Scientist: The target is a DUF1488 domain-containing protein from Hyphomicrobiales, and the binder is a nanobody, numbered sequentially rather than by an antibody scheme.

Target: MMAISFPNTSRSYDPLKRCVRFWGYDSTFEISFYLAEDALQKFSPQPQMDEAVSLSVFDGNRKRIERAAHAAYERQRRSFYMLSKADF

Starting nanobody: EVQLVESGGGLVQAGGSLRLSCAASGFTLSGADTTWYRQAPGKEREWVAAIDRRGSTTYADSVKGRFTISRDNSKNTVYLQMNSLKPEDTAVYYCNVDVRIGPGEYQDYWGQGTQVTVSS

In silico complex, binder last:
């Protein structure tokens, strides 16, 4: 039984932080996850990783990303996570 | 009005230490996730460390074991203790807070930055 769930497909790109933000929920507590650009590049190497490409790569790898987010949450319960290529 | 003010930067020799402060007004840091970023000249802004609203900390691999993030709720201030500094740590250091304004909705706030220069 999972302690954290991802009940919707919301995500957003942050160009200054160069990451895709998404959220998980532990009961009513909202948990912030950021997927770093180096993880996106690992999934699909691209010459440029703009917003449209970043979100497309994220969407195509959502199940894999959510599994990594779940594992990170189970390892150490926090409210903020920066997931990088090392987490995959 | 939310305001973040960094301080504690300066010039230091390699191997030295500095302690940065991020003092907040207009909201309470204990209820938010606070992050330090840094930006060297000509480079992209880089995530350094975070302390979440539960008090848990996480660090970029490049600073693990050398930097420590902490929060003093009585002073509404987050600190970054930087030890064993290297020339590659030279950057403007920024404090960042995402303030939740609704489910999955956040307002992003940044301080003005404080310069850290590490000479060899």
């Amino acid at each position: 039984m999972m302690a954290i769930s991802f009940p919707n497909t919301s995500r957003s790109y942050d160009p200054l932080k160069r990451c895709v933000r998404f959220w998980g929920y532990d009961s009513t507590f909202e948990i912030s996850f950021y997927l770093a650009e180096d993880a996106l590049q690992k999934f699909s190497p691209q010459p440029q990783m703009d917003e449209a490409v970043s979100l497309s790569v994220f969407d195509g790898n959502r199940k894999r990303i959510e599994r990594a987010a779940h594992a990170a949450y189970e390892r150490q319960r926090r409210s903020f996570y920066m997931l990088s290529k090392a987490d995959f | 009005e939310v305001q973040l003010v960094e301080s504690g930067g300066g010039l230091v020799q390699a191997g030295g230490s500095l302690r940065l402060s991020c003092a907040a007004s207009g909201f309470t840091l204990s209820g938010a996730d606070t992050t330090w970023y840094r930006q060297a000249p000509g480079k992209e802004r880089e995530w350094v460390a975070a302390i979440d609203r539960r008090g848990s900390t996480t660090y970029a691999d490049s600073v693990k074991g050398r930097f420590t993030i902490s929060r003093d709720n009585s002073k509404n201030t987050v600190y970054l203790q930087m030890n064993s500094l290297k020339p590659e740590d030279t950057a403007v250091y920024y404090c960042n807070v995402d303030v939740r304004i609704g489910p999955g909705e956040y307002q992003d706030y940044w301080g003005q930055g404080t310069q850290v220069t590490v000479s060899s």

How does it sit?

Colleague: The structures and outcomes here are a model's predictions, plausible but untested by measurement. The nanobody covers a set of strands and neighboring loops. Its CDR2 lies against target R78, S79 and F80, while CDR3 spans target K17, R21, W23, E30 and Y34. The framework joins in too: Y37, R45 and W110 lie against the target's L16 and K17 loop, E44 pairs with target R18, and W47 rests on target M82.

Scientist: Take R53→E in CDR2. The arginine hydrogen-bonds to the backbone of target E30 and rests against target S79.

Colleague: Predicted binding is reduced. The glutamate only grazes S79, and binder T58 loses touch with target F80. Losing the backbone bond probably matters, since glutamate cannot donate a hydrogen bond as arginine does.

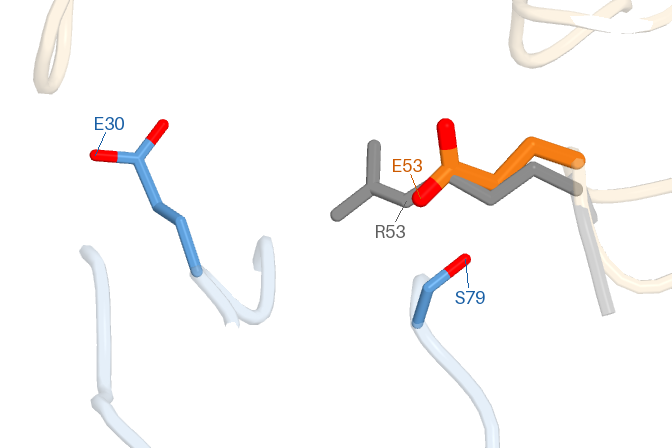
R53→E beside target E30 and S79, with the old side chain gray, the new one orange and target residues blue. The close-ups each come from a single predicted structure, whose polar contacts are dashed; a bond that most other predictions lack is treated as absent in the text.

Scientist: What about D52→E/D98→E? D52 hydrogen-bonds to the side chain and backbone of target S79. D98, in CDR3, forms salt bridges with target K17 and R21 and bonds to Y34.

Colleague: The pair is computed to be unfavorable. E52 gains target F80 but drops the S79 backbone bond, and binder T58 leaves F80. E98 keeps its partners but approaches target D14, so charge repulsion may contribute.

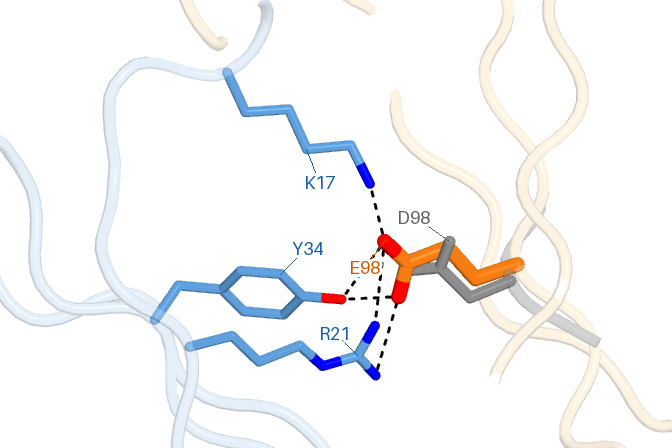
D98→E with target K17, R21 and Y34.

Scientist: And D33→Y/D98→Y? D33, in CDR1, bonds to target S79 and touches F80, while D98 pairs with target K17 and R21.

Colleague: Predicted binding is greatly reduced, and the model cannot place the nanobody reliably. Added bulk or the lost salt bridges could be responsible. The starting sequence remains the working design.

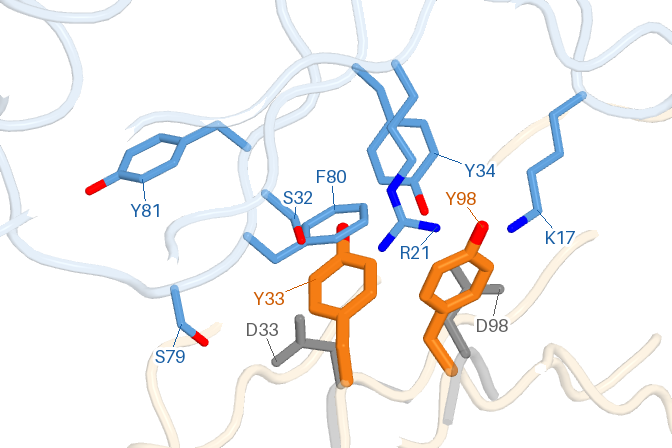
D33→Y/D98→Y laid onto the earlier pose, with target K17, R21, Y34, S79 and F80.

Scientist: Consider D33→N/S56→D/T58→L. D33 meets target S79 and F80, and in CDR2, S56 touches target R78 and T58 touches F80.

Colleague: Predicted binding is improved, and this becomes the working design. L58 lies against target R78, F80 and M82, and binder T57 gains a backbone bond to R78. N33 and D56 make only glancing contact. Leucine plausibly suits that hydrophobic patch, though the three substitutions share the result.

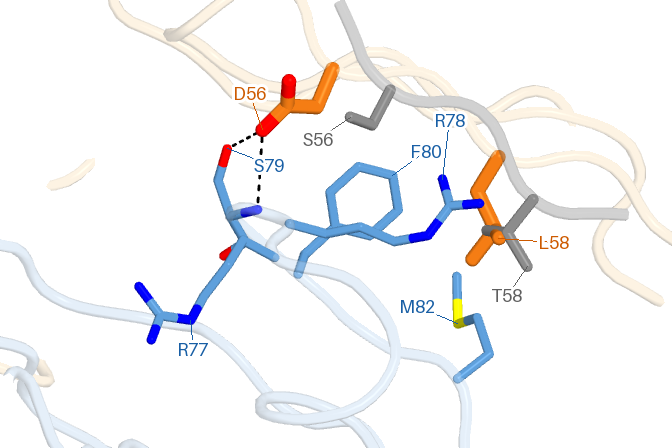
T58→L and S56→D with target R78, S79, F80 and M82.

Scientist: What does L58→A do, given the leucine's contacts with target R78, F80 and M82?

Colleague: It is computed to be strongly unfavorable. Alanine just brushes R78 and reaches neither F80 nor M82. This single substitution suggests that covering those nonpolar side chains matters a great deal.

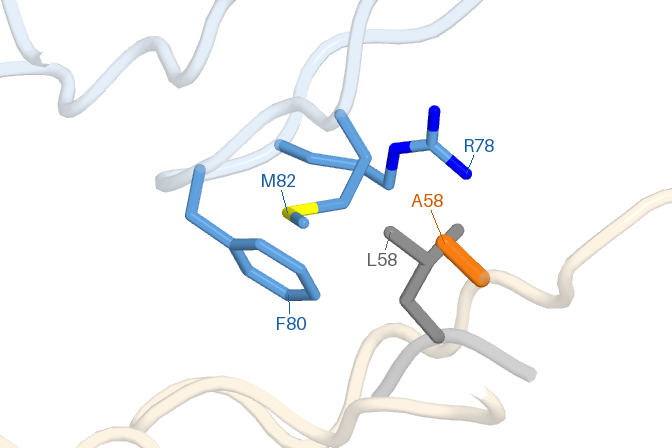
L58→A with target R78, F80 and M82.

Scientist: Next door is T57→I. The threonine bonds to target R78 through its backbone.

Colleague: That is computed to be favorable and joins the working design. The backbone bond stays, and neighboring D56 settles against R78. Isoleucine adds no contact of its own, so the cause is unclear; it may steady the local strand shape.

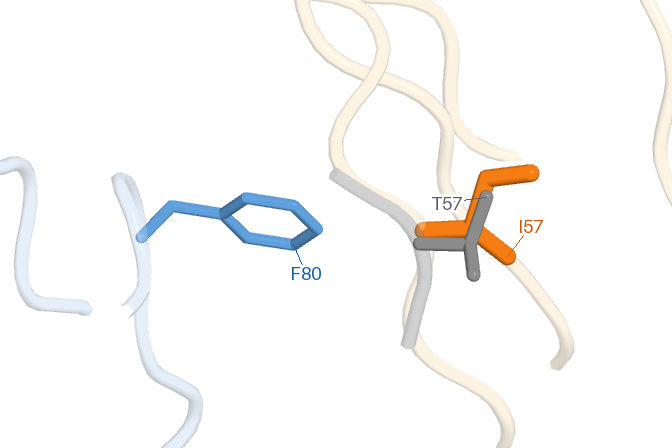
T57→I with target F80.

Scientist: How does D52→E/D98→E fare in this background? D52 now bonds to target S79 and touches F80, and D98 pairs with target K17 and R21.

Colleague: Here predicted binding is improved, and both are carried forward. E52 keeps its contacts and also presses against S79. E98 keeps the salt bridges and reaches target Y34, bonding to it and resting on it. This time the pair sacrifices no S79 backbone bond and brings no close approach to target D14, which may explain the reversal. A substitution's value depends on its surroundings.

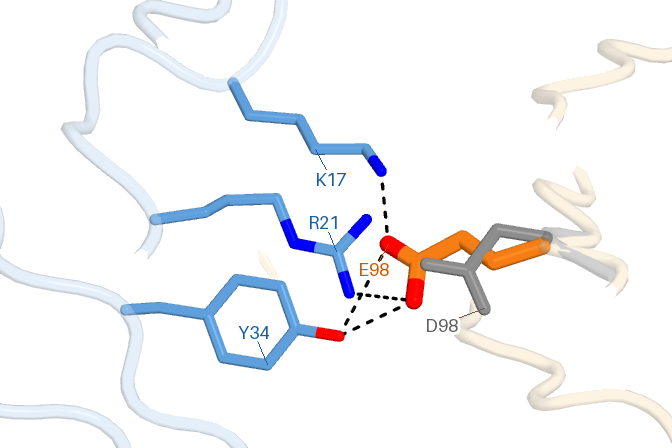
D98→E with target K17, R21 and Y34.

Scientist: What of R53→K/Y106→L/D108→L? R53 now only skims target E30. In CDR3, Y106 lies on target R21 and W23 and bonds to E30, while D108 pairs with target K17, close to D14.

Colleague: The set is computed to be very unfavorable, with no dependable binding pose. Removing both an aromatic ring and a salt bridge may undermine CDR3, but the effects can't be separated.

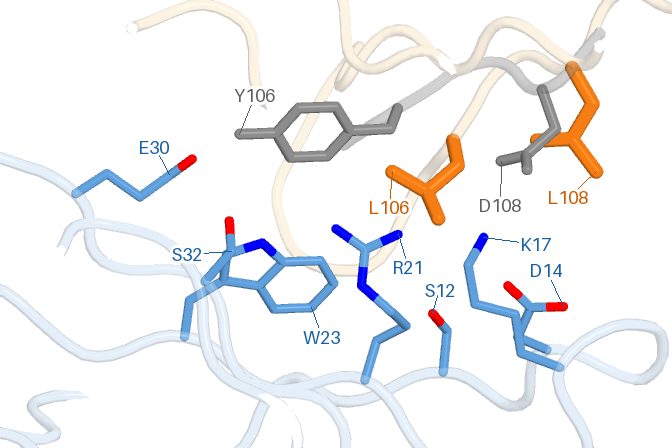
Y106→L and D108→L with target D14, K17, R21, W23 and E30.

Scientist: Then L58→D/R100→N/G104→V. L58 covers target F80 and M82. In CDR3, R100 forms a salt bridge with target E30, and the G104 backbone bonds to it.

Colleague: Predicted binding is sharply reduced. D58 pairs with target R78 but abandons M82, and binder D56 loses the salt bridge it has with R78 in the working design. V104 touches target W23, but neither it nor N100 bonds to E30. Both regions probably suffer.

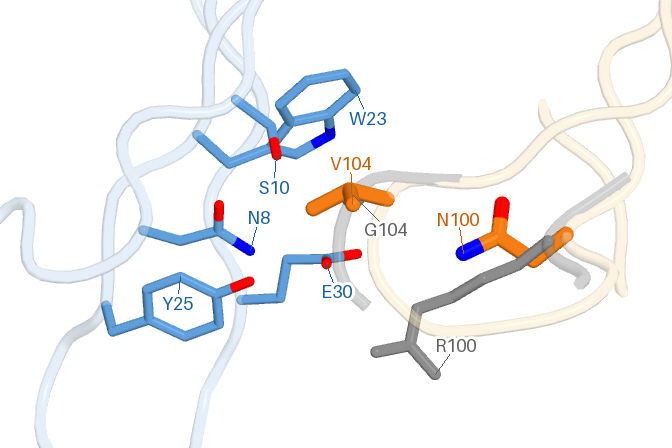
G104→V and R100→N with target W23, Y25 and E30.

Scientist: And D56→Y alone? Besides pairing with target R78, the aspartate touches F80 and bonds to the S79 backbone.

Colleague: That is computed to be highly unfavorable. Tyrosine lies against R78 and S79 without either polar link, and binder I57 loses its backbone bond to R78. A small acid seems to hold this loop in a way the ring cannot.

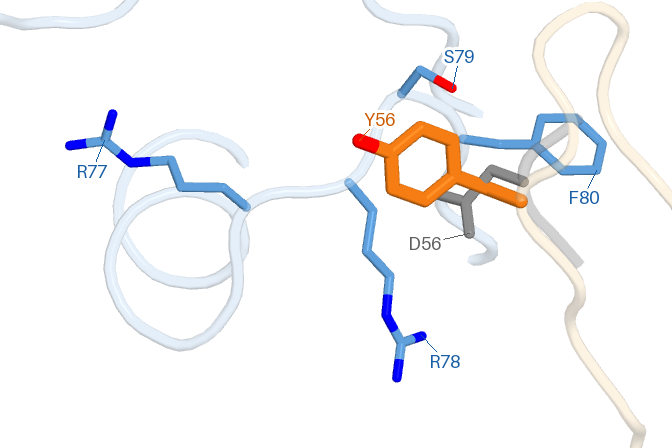
D56→Y with target R78, S79 and F80.

Scientist: How about R54→S/P103→S? R54, in CDR2, now rests on target F29 and bonds to the E30 backbone. P103, in CDR3, lightly meets target N8, Y25 and E30.

Colleague: Predicted binding is much reduced, even though S54 bonds to target S79 and S103 to Y25. Those bonds may not make up for arginine's reach to F29 and E30, and losing proline could loosen CDR3.

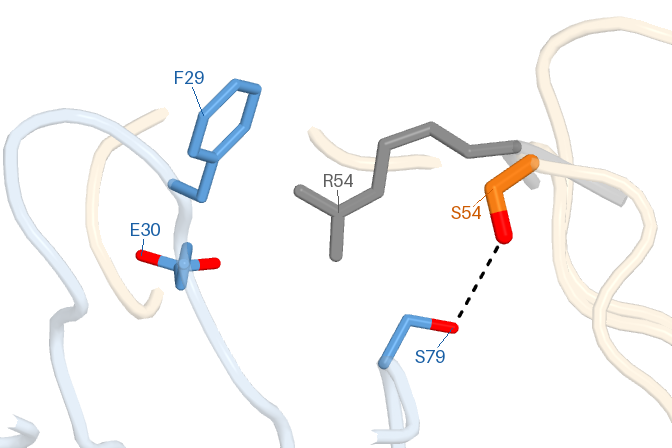
R54→S with target F29, E30 and S79.

Scientist: Take L58→W/E98→D/P103→Y. L58 sits on target F80 and M82, E98 engages target K17, R21 and Y34, and P103 grazes target Y25.

Colleague: Together they are computed to be strongly unfavorable. W58 reaches target Y81 and bonds to the F80 backbone, and Y103 leans on Y25. But W58 misses M82, D98 loses K17, and binder D56 no longer pairs with R78. Those losses likely outweigh the additions.

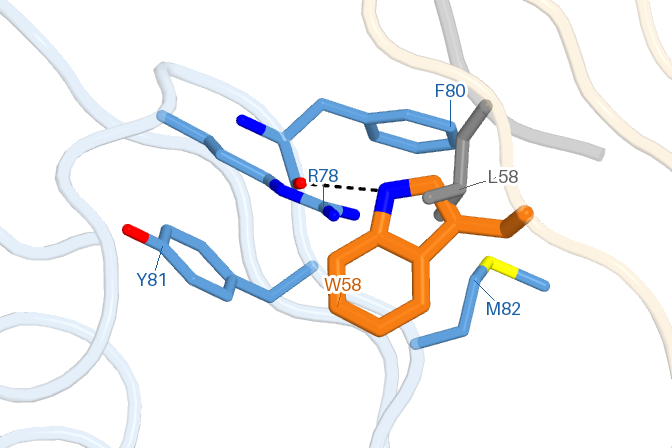
L58→W with target R78, F80, Y81 and M82.

Scientist: What does L58→Y do by itself, replacing the leucine on target F80 and M82?

Colleague: Predicted binding is greatly reduced. Tyrosine keeps F80 and bonds to target S79, but leaves M82, while binder D56 loses its R78 salt bridge and S79 backbone bond. The ring appears to disturb its neighbor. No alternative to leucine so far reaches M82.

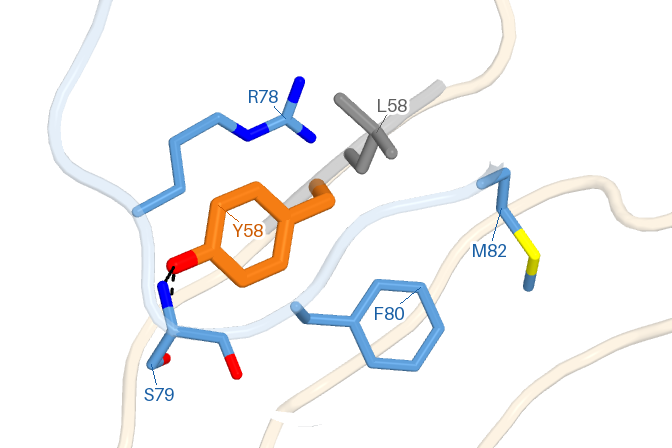
L58→Y with target R78, S79, F80 and M82.

Scientist: And P103→T/Y106→L? The proline has only faint contacts, while the tyrosine lies on target R21 and W23 and bonds to E30.

Colleague: The pair is computed to be unfavorable. T103 makes no lasting contact, and L106 retains only W23. Leucine lacks tyrosine's broad face and hydroxyl, a plausible cost, although the proline change may contribute.

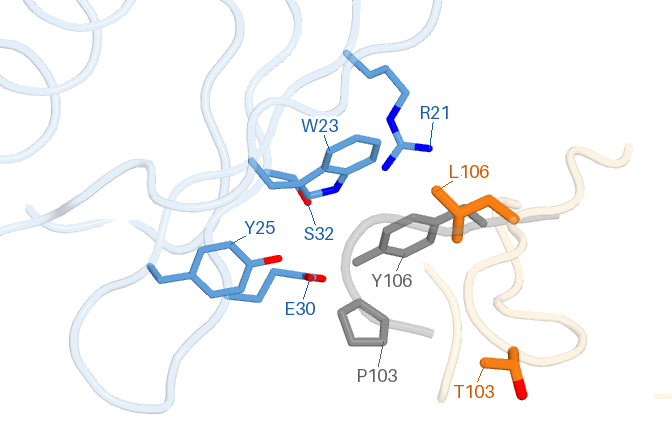
Y106→L and P103→T with target R21, W23, Y25 and E30.

Scientist: Consider E52→D/D56→L/G104→H. E52 meets target S79 and F80, D56 pairs with target R78, and the G104 backbone bonds to target E30.

Colleague: Predicted binding is markedly reduced. H104 keeps the backbone bond and adds target W23 and Y25, and D52 still bonds to S79. However, L56 merely touches R78, and binder R54 loses its E30 backbone bond. The missing salt bridge is a likely contributor.

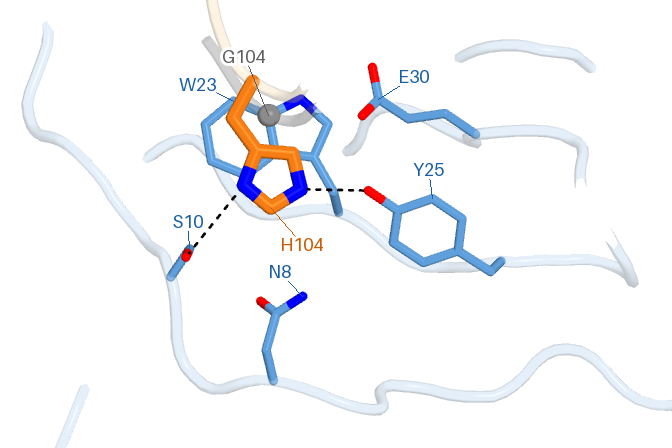
G104→H with target W23, Y25 and E30.

Scientist: What about D56→F, where the aspartate engages target R78, S79 and F80?

Colleague: It is computed to be unfavorable. Phenylalanine keeps only F80, and binder I57 again loses its backbone bond to R78. As with tyrosine, nonpolar contact seems a poor substitute for the charge pair.

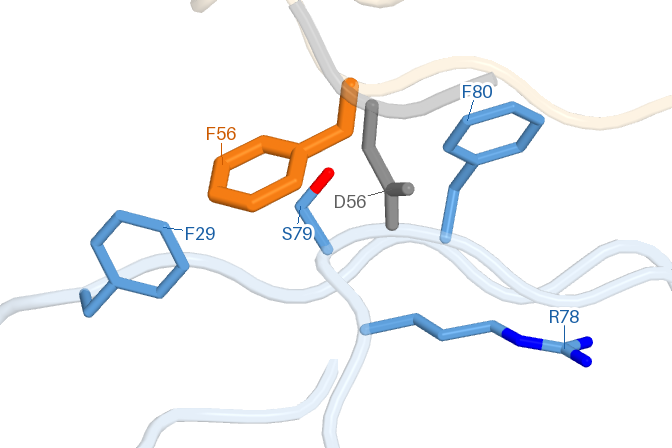
D56→F with target R78, S79 and F80.

Scientist: Then D56→L/I57→S/G104→Y. D56 pairs with target R78, while the I57 and G104 backbones bond to target R78 and E30, respectively.

Colleague: Predicted binding is heavily reduced. Y104 spreads over target N8, S10, W23, Y25 and E30, and S57 keeps its backbone bond. Yet the R78 salt bridge and the backbone bond from position 104 disappear, and binder R54 leaves F29 and E30. The wider contact apparently cannot compensate.

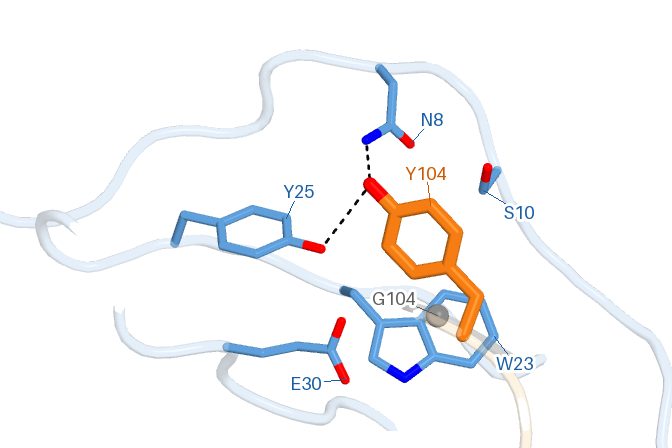
G104→Y with target N8, S10, W23, Y25 and E30.

Scientist: And R100→Q/G104→E/Y106→I? All three original residues engage target E30, and Y106 also covers target R21 and W23.

Colleague: The combination is computed to be unfavorable. E104 bonds to target N8, S10 and Y25 but puts negative charge beside E30. Q100 offers E30 a hydrogen bond in place of a salt bridge, and I106 retains only R21. Binder R54 also leaves F29 and E30, and binder E98 loses R21. Poorer charge matching is a likely part of the cost.

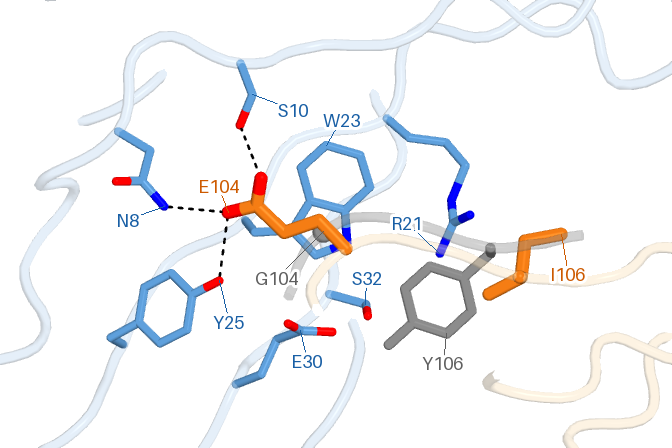
G104→E and Y106→I with target N8, S10, R21, W23, Y25 and E30.

Scientist: Which design is best overall?

Colleague: The working design, carrying D33→N/D52→E/S56→D/T57→I/T58→L/D98→E. Its predicted binding is greatly improved over the start, and its interface is modelled with confidence.

Final nanobody: EVQLVESGGGLVQAGGSLRLSCAASGFTLSGANTTWYRQAPGKEREWVAAIERRGDILYADSVKGRFTISRDNSKNTVYLQMNSLKPEDTAVYYCNVEVRIGPGEYQDYWGQGTQVTVSS

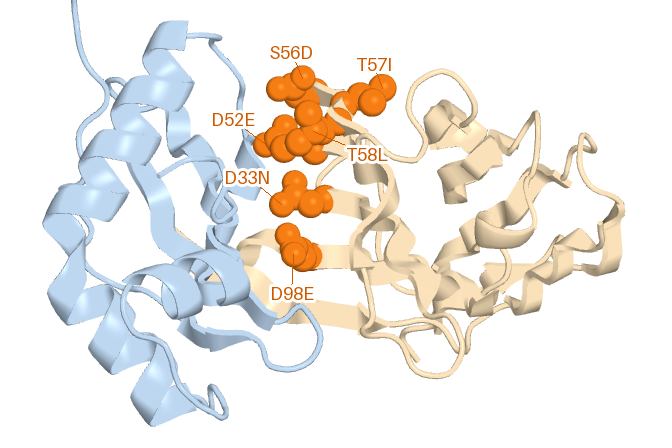
The whole final complex, with the target pale blue, the binder pale orange and side chains that differ from the start as orange spheres.

Scientist: So what does this target want from a binder?

Colleague: The clearest preferences are in CDR2. The predictions favor leucine at 58 to cover target F80 and M82, aspartate at 56 to pair with R78, and isoleucine at 57. With those in place, they favor glutamates together at 52 and 98, the first against target S79 and F80, the second against K17, R21 and Y34.

They also favor keeping binder R54, R100, G104 and Y106 around target E30, and D108 by target K17, though that evidence comes from combined substitutions. The framework contacts with target L16, K17, R18 and M82 persist but go untested.

The predictions argue against shrinking position 58, putting aromatic rings at 56 or 58, or adding acids near target E30. Extra contacts repeatedly fail to help when they come at the expense of an established salt bridge or backbone hydrogen bond.